Designing a minibinder for FliS

The target is the bacterial flagellar protein FliS.

Target sequence: MSINSMGYEAYRKTQIQTADQGSLILMCYDGAINSLKKAREAQQEHDYQTRAHALGKAQNILWELTNSLNHSAGEIADNLESLYNYMIRRIVDAGYHNSIEPIDEVISYLQELKGSWEQIIKKSS

Starting binder: MVKKVIELFEKYGIPPNEVVSPKKFRKALGRLVLKNGLLTWEEIEKLDPKIRKIVIEAIEEVAKE

The two are predicted to dock like this:
Amino acid sequence: MSINSMGYEAYRKTQIQTADQGSLILMCYDGAINSLKKAREAQQEHDYQTRAHALGKAQNILWELTNSLNHSAGEIADNLESLYNYMIRRIVDAGYHNSIEPIDEVISYLQELKGSWEQIIKKSS
Amino acid sequence: MVKKVIELFEKYGIPPNEVVSPKKFRKALGRLVLKNGLLTWEEIEKLDPKIRKIVIEAIEEVAKE
Repeated sequence: MSINSMGYEAYRKTQIQTADQGSLILMCYDGAINSLKKAREAQQEHDYQTRAHALGKAQNILWELTNSLNHSAGEIADNLESLYNYMIRRIVDAGYHNSIEPIDEVISYLQELKGSWEQIIKKSS
Repeated sequence: MVKKVIELFEKYGIPPNEVVSPKKFRKALGRLVLKNGLLTWEEIEKLDPKIRKIVIEAIEEVAKE
């Protein structure tokens, strides 16, 4: 039996991160969705400075999610990276063309992914 | 693209620490809260205590940079 307190603390920290990581990912998804909804609202009000700021916030969230992927996980990580990068490109396109359609597309995809994460978290709890 | 990812989630049941690196994500989370405004202080205070502790620790790690 190991009595090493460093080993015990590392074990607890790893379990906490594993059990709660899904909830934290959902917060990032909610953050991105909310920023995109704000960008859509700002465009309707012709407030293009707020729109640009909100698009940038969503883009940053997706970029951080992409950079946090573990590619040793294989196909799912690779596909998720491709999807996040596509979403980032759509957000950039929305900003460049003053388009709403790419914003709604990315919101829709994030909502679908959020639903999948919620199912996993529900089963884990 | 989305449908493929959803299929993989359903097939594997996604182990969060396998698809998303816990250490990289912790740093990402800290940057997002501190620099991107992901969560307000009020929202952090309303979090489950276990989750709140993780968020605060992530912020503190980034603040030391």

Every structure and binding effect described here is inferred by computation rather than measured.

1. Swapping P to K at position 15, D to P at position 48 and I to F at position 54 has a positive predicted effect, and this mutant replaces the starting binder as the incumbent, the best design so far. In binder helix 4, I54 lies against target I16 and D20, whereas F54 meets T14, I16 and L24, plausibly better company for a nonpolar group. Of the binder's two loop residues, K15 only grazes the target and P48 has no lasting contact. No swap can be credited alone.

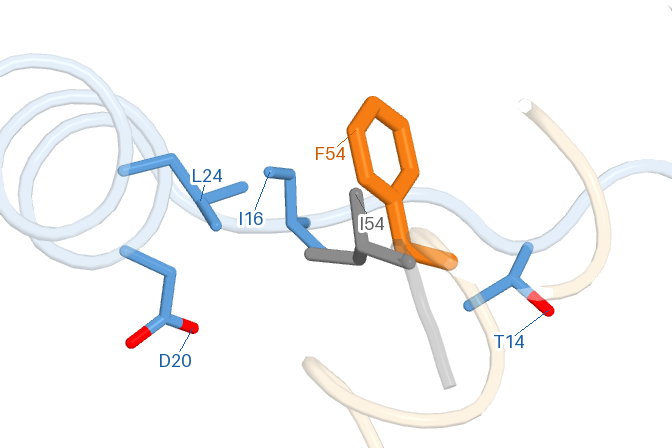
I to F at position 54 near target T14, I16, D20 and L24, with the old side chain gray, the new one orange and target residues blue. Here and below, any dashes link polar atoms that lie close in one sampled model; the text follows the consensus of the predictions, so the two can differ.

2. With V to P at position 2 and I to F at position 14, the predicted effect is positive, giving a new incumbent. Binder P2 keeps target Y109 and E112 and exchanges L83 for L113, while loop residue F14 rests on target I76 as isoleucine does. Proline may suit the start of helix 1, or the aromatic ring may cover I76 better.

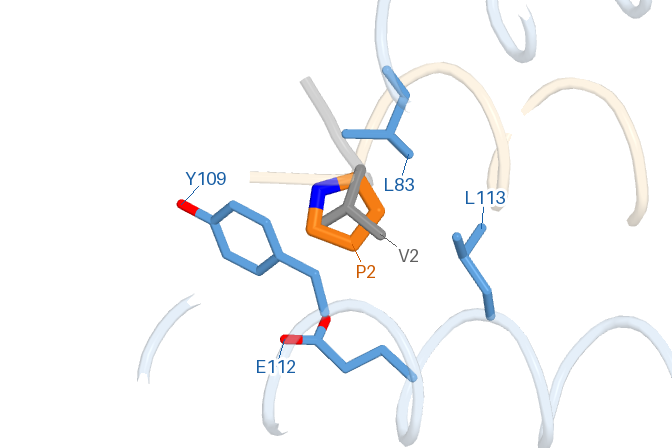
V to P at position 2, with target L83, Y109, E112 and L113.

3. P to V at position 2, F to K at position 14 and K to P at position 15 together have a negative predicted effect. Binder V2 regains target L83, and P15 lies against target T18. Binder K14 leaves target I76 and hydrogen-bonds to the backbone of A73. Losing that nonpolar contact may be the cost, though the two reversions could also matter.

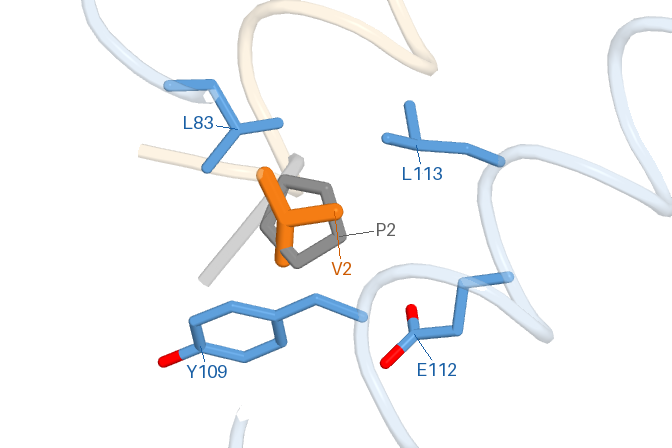
P to V at position 2, with target L83, Y109, E112 and L113.

4. For N to D at position 36, the predicted effect is neutral, so mutant 2 remains the incumbent. This helix 2 residue keeps its hydrogen bond to target N60 but loses its hold on K57. The backbone of binder G37 bonds to K57 instead, which may compensate.

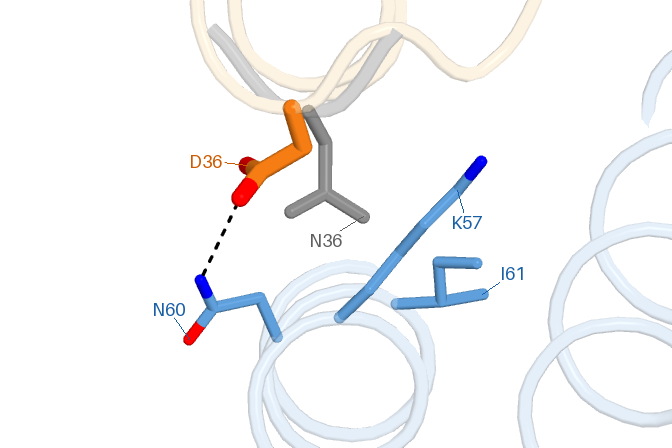
N to D at position 36, beside target K57, N60 and I61.

5. Changing I to L at position 51 makes no appreciable predicted difference. In helix 4, the side chain stays on target L24 and trades D20 for I16. The two isomers appear to cover this patch about equally well.

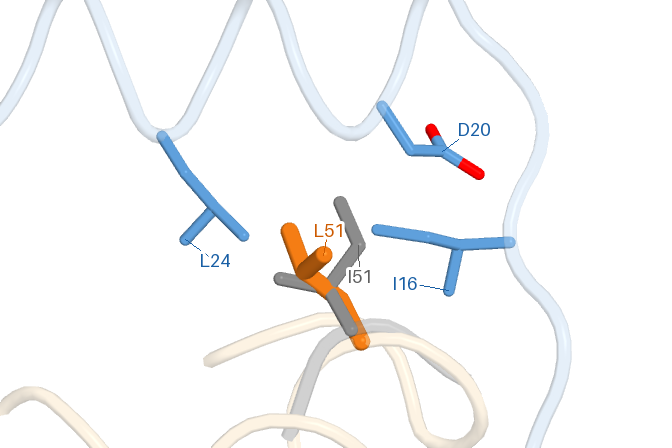
I to L at position 51, with target I16, D20 and L24.

6. The swap of I to M at position 51 is predicted to be neutral. Methionine touches target D20 and L24 just as isoleucine does, and binder V55 also reaches L24. The site seems tolerant of nonpolar side chains of similar size.

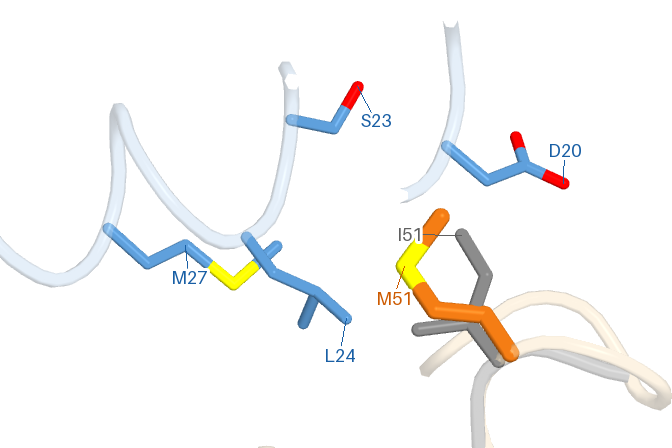
I to M at position 51, with target D20, S23, L24 and M27.

7. Pairing N to D at position 17 with I to L at position 51 leaves the prediction about level. Binder loop residue N17 hydrogen-bonds to target T18, while D17 only brushes Q21 and N70. Binder L51 keeps target L24, and F54 loses target T14 and I16. The contacts do not explain why these losses cost so little.

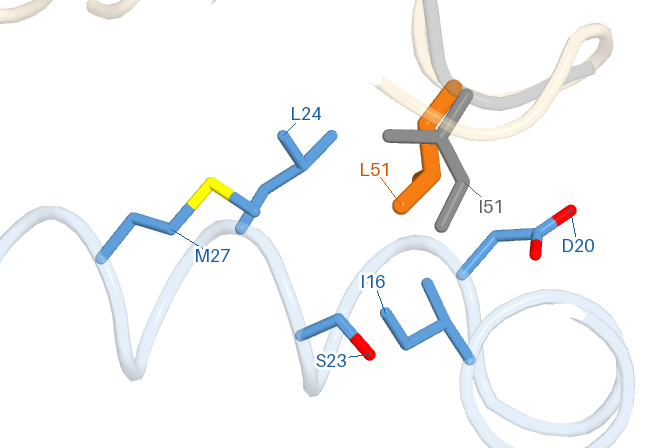
I to L at position 51, among target I16, D20, S23, L24 and M27.

8. K to Y at position 24 has a neutral predicted effect. Either side chain leans from helix 2 onto target S68, and the ring finds no additional partner.

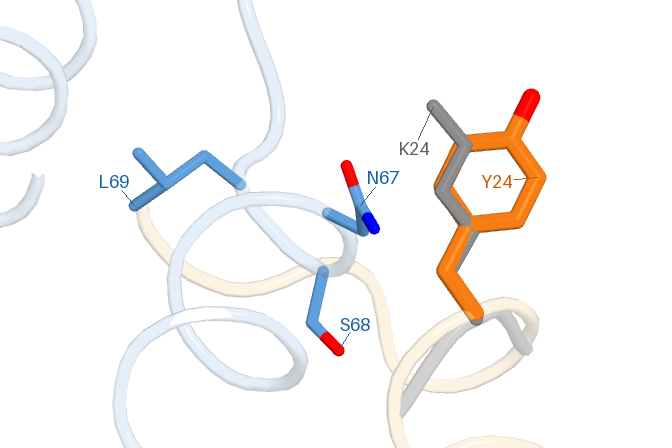
K to Y at position 24, near target N67, S68 and L69.

9. This mutant combines K to F at position 4, V to R at position 20 and I to E at position 51, and the predicted effect is strongly negative. In helix 1, F4 touches target N79 but cannot keep the salt bridge to E75. In the binder loop, R20 hydrogen-bonds to target S68 and the L65 backbone, but loses W117 and brings charge against nonpolar I25. Binder E51 bonds to target S23 yet sits near the like charge of D20. Any of these mismatches could outweigh the new hydrogen bonds.

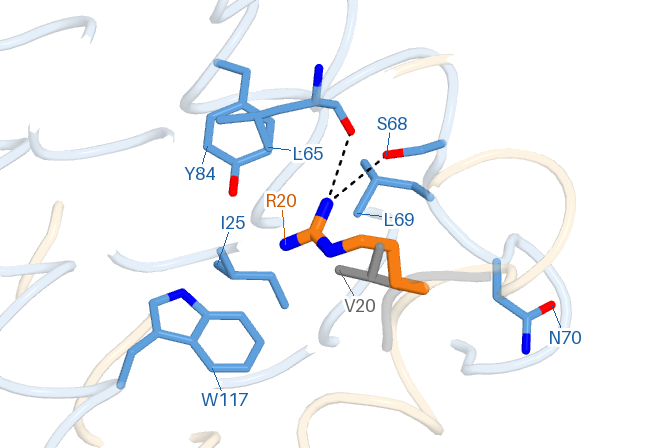
V to R at position 20, with target residues including I25, L65, S68 and W117.

10. The predicted effect of K to R at position 53 is negligible. Arginine in helix 4 settles against target T14, which lysine only skims, but the closer contact apparently adds little.

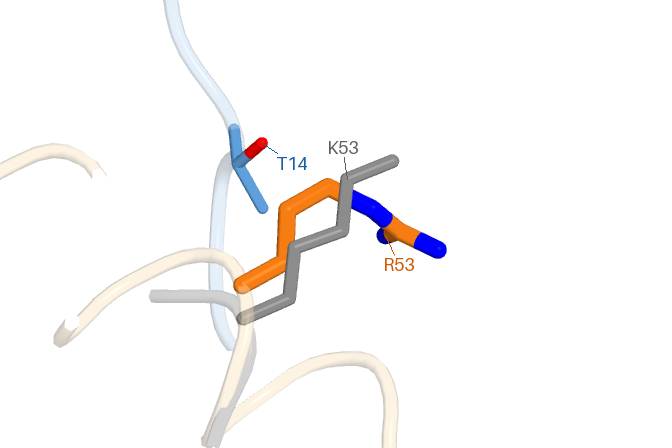
K to R at position 53, beside target T14.

11. Swapping V to W at position 5 gives a negative predicted effect. From helix 1, valine fits against target N79, L80 and L113, and tryptophan adds I76 and L83. However, binder P2 loses target Y109 and L113, and binder K4 loses its salt bridge to E75. The bulky ring probably displaces the helix, gaining contact at its neighbours' expense.

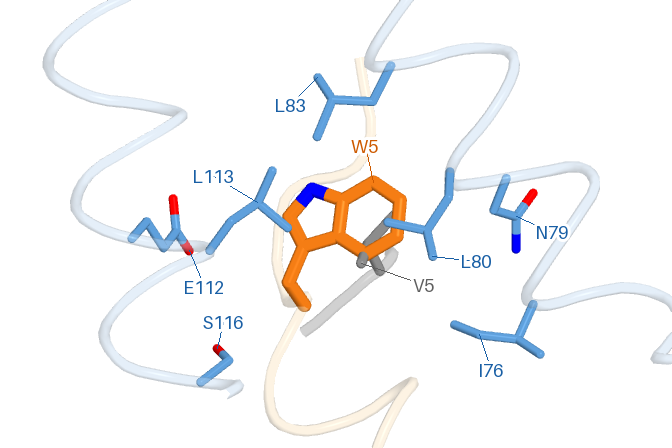
V to W at position 5, with target residues including I76, N79, L80, L83 and L113.

12. For K to N at position 4 with L to Y at position 38, the predicted effect is large and negative. Binder N4 gives up the E75 salt bridge and finds no steady replacement. Binder loop residue Y38 keeps target I61 but replaces leucine's packing on C28 with hydrogen bonds to the M27 and C28 backbone. Binder P2 also loses target E112 and L113. The lost charge, the larger side chain or both may be responsible.

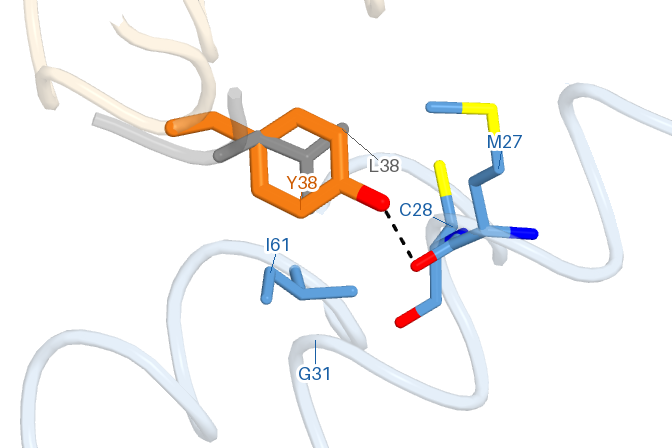
L to Y at position 38, with target M27, C28, G31 and I61.

13. K to E at position 3 has a positive predicted effect, and this mutant becomes the incumbent. Neither residue holds a contact with the target, so the interface offers no explanation. One possibility is that a negative charge near the N-terminus of helix 1 stabilizes it through the helix dipole.

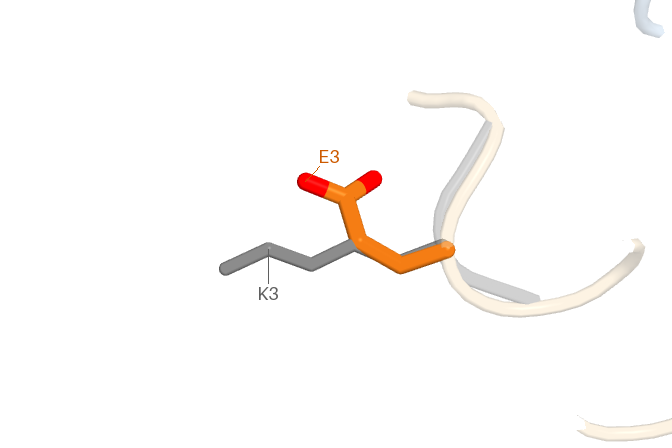
K to E at position 3, with no target residue close enough to draw.

14. Together, P to Y at position 2, V to N at position 5 and E to W at position 57 have a sharply negative predicted effect. Binder Y2 retains only target E112, polar N5 scarcely reaches the target, and the salt bridge from binder K4 disappears. In helix 4, W57 trades hydrogen bonds with target T14 for contact with K13. A loosened helix 1 is a likely contributor.

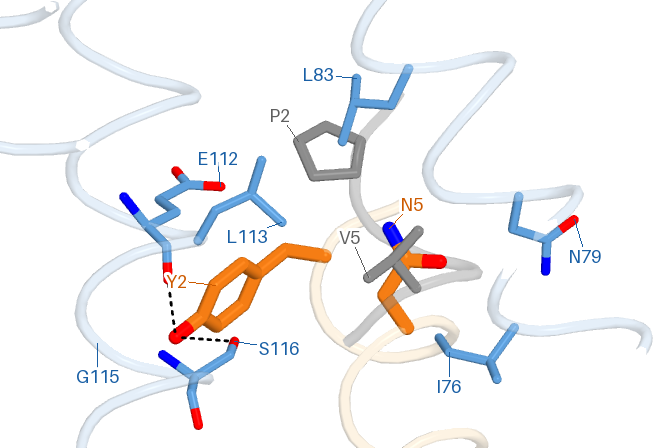
P to Y at position 2 and V to N at position 5, near target N79, L83, E112 and L113.

15. With S to I at position 21 and P to H at position 22, the predicted effect is negative. Binder I21 preserves the loop's backbone bond to target S68 and adds contact with N70, while H22 in helix 2 hydrogen-bonds to target Q21. Nearby, binder N17 and V20 lose their backbone bonds to target T18 and Q21, respectively. Serine and proline may be helping to shape the turn from loop into helix.

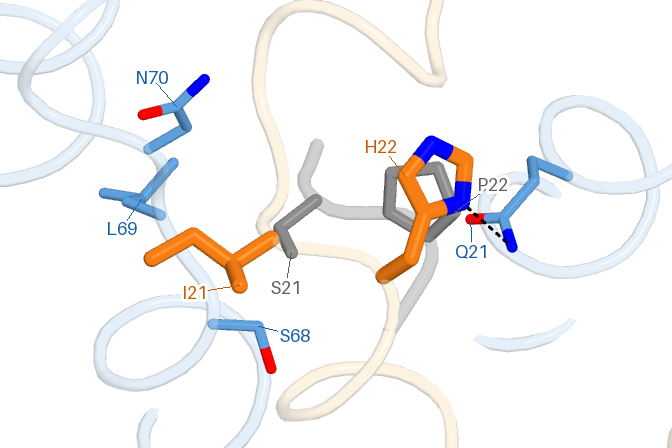
S to I at position 21 and P to H at position 22, with target Q21, S68, L69 and N70.

16. The swaps are F to M at position 14, N to L at position 17 and A to H at position 28, and their predicted effect is strongly negative. Binder M14 moves from target I76 to S124, and L17 loses the hydrogen bonds to target T18 while reaching W117 and I120. In helix 2, alanine touches only target E64, whereas H28 bonds to E64 and the N67 backbone. The gains may come at the price of a rearranged loop.

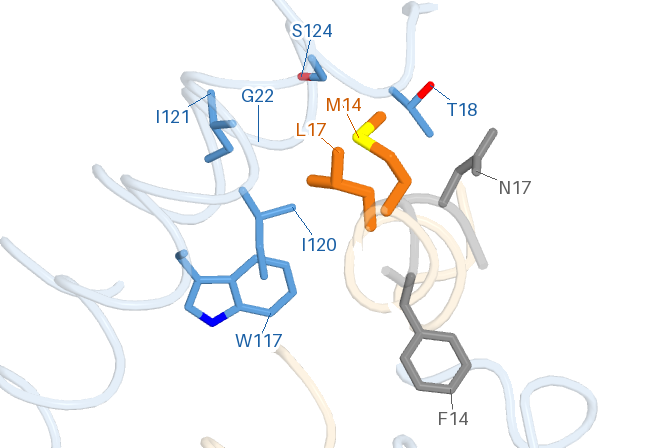
N to L at position 17 and F to M at position 14, with the old binder laid onto the new pose, near target T18, W117, I120 and S124.

17. I to T at position 6, P to A at position 16 and R to K at position 26 yield a negative predicted effect. In helix 1, T6 gains a hydrogen bond to target S116. In helix 2, K26 sheds both the packing and the like-charge proximity that arginine has with target K13. Binder A16 lacks proline's close fit against target T18, G22 and I120, perhaps the main loss.

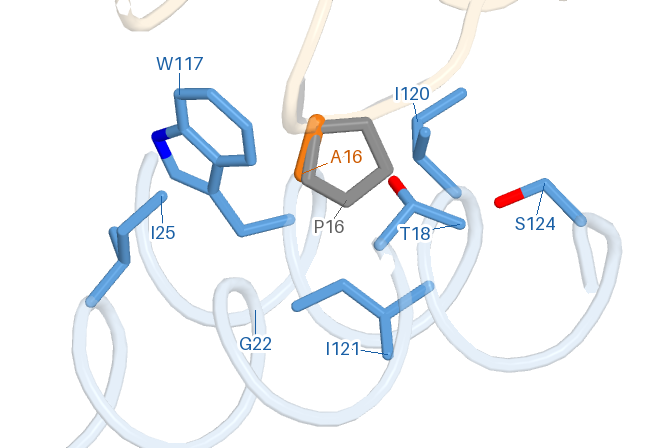
P to A at position 16, with target residues including T18, G22, W117 and I120.

18. Combining P to R at position 16, F to L at position 25 and L to V at position 29 produces a large negative predicted effect. Binder R16 hydrogen-bonds to target Q21 and the T18 backbone but puts charge beside I25 and W117, and binder N17 loses T18. In helix 2, L25 no longer reaches target C28 or S68, while V29 keeps target L24. Both a disturbed loop and the missing ring could contribute.

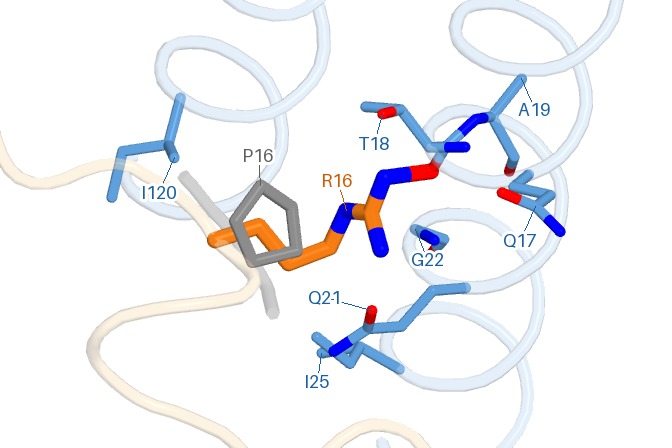
P to R at position 16, with target residues including T18, Q21, G22 and I25.

The best design overall is mutant 13, which is predicted to be far better than the start. It carries P2, E3, F14, K15, P48 and F54 from mutants 1, 2 and 13, and its interface is modelled with confidence.

Final binder: MPEKVIELFEKYGFKPNEVVSPKKFRKALGRLVLKNGLLTWEEIEKLPPKIRKFVIEAIEEVAKE

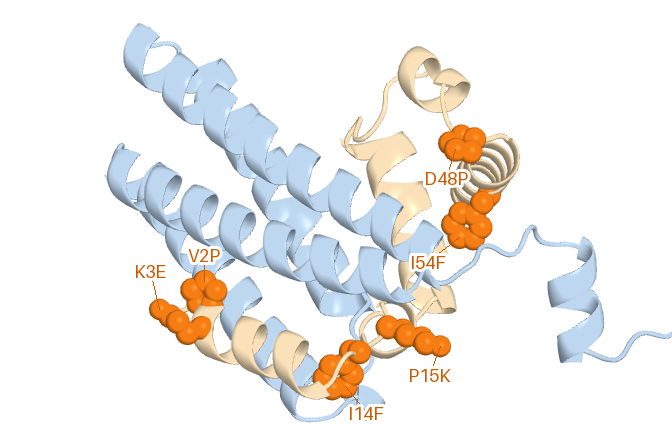
The final complex, with the target pale blue, the binder pale orange and side chains that differ from the start as orange spheres.

In binder helix 1, the predictions favor compact nonpolar residues at positions 2 and 5 against target L113, and a lysine at position 4 to pair with target E75. Binder L8 and F9 cover target I76 but are untested. Glutamate at position 3 is the only gain isolated to one swap.

In the binder loop, they favor F14 on target I76, P16 on I120, V20 on I25 and W117, and S21 and P22 leading into helix 2, with backbone bonds to target Q21, S68 and N70 intact. Further along, they favor aromatic rings at binder positions 25 and 54, leucine at 38 and a medium nonpolar residue at 51, covering the target surface around L24 and C28. Most of these preferences rest on combined swaps and are tentative. Binder positions 24, 36 and 53 tolerate the alternatives tried.

The predictions disfavor bulk at position 5 and, less certainly, charge against the target's nonpolar patches or an acid beside its D20. New contacts are a poor guide on their own, since several mutants gain them while losing established ones and fare worse.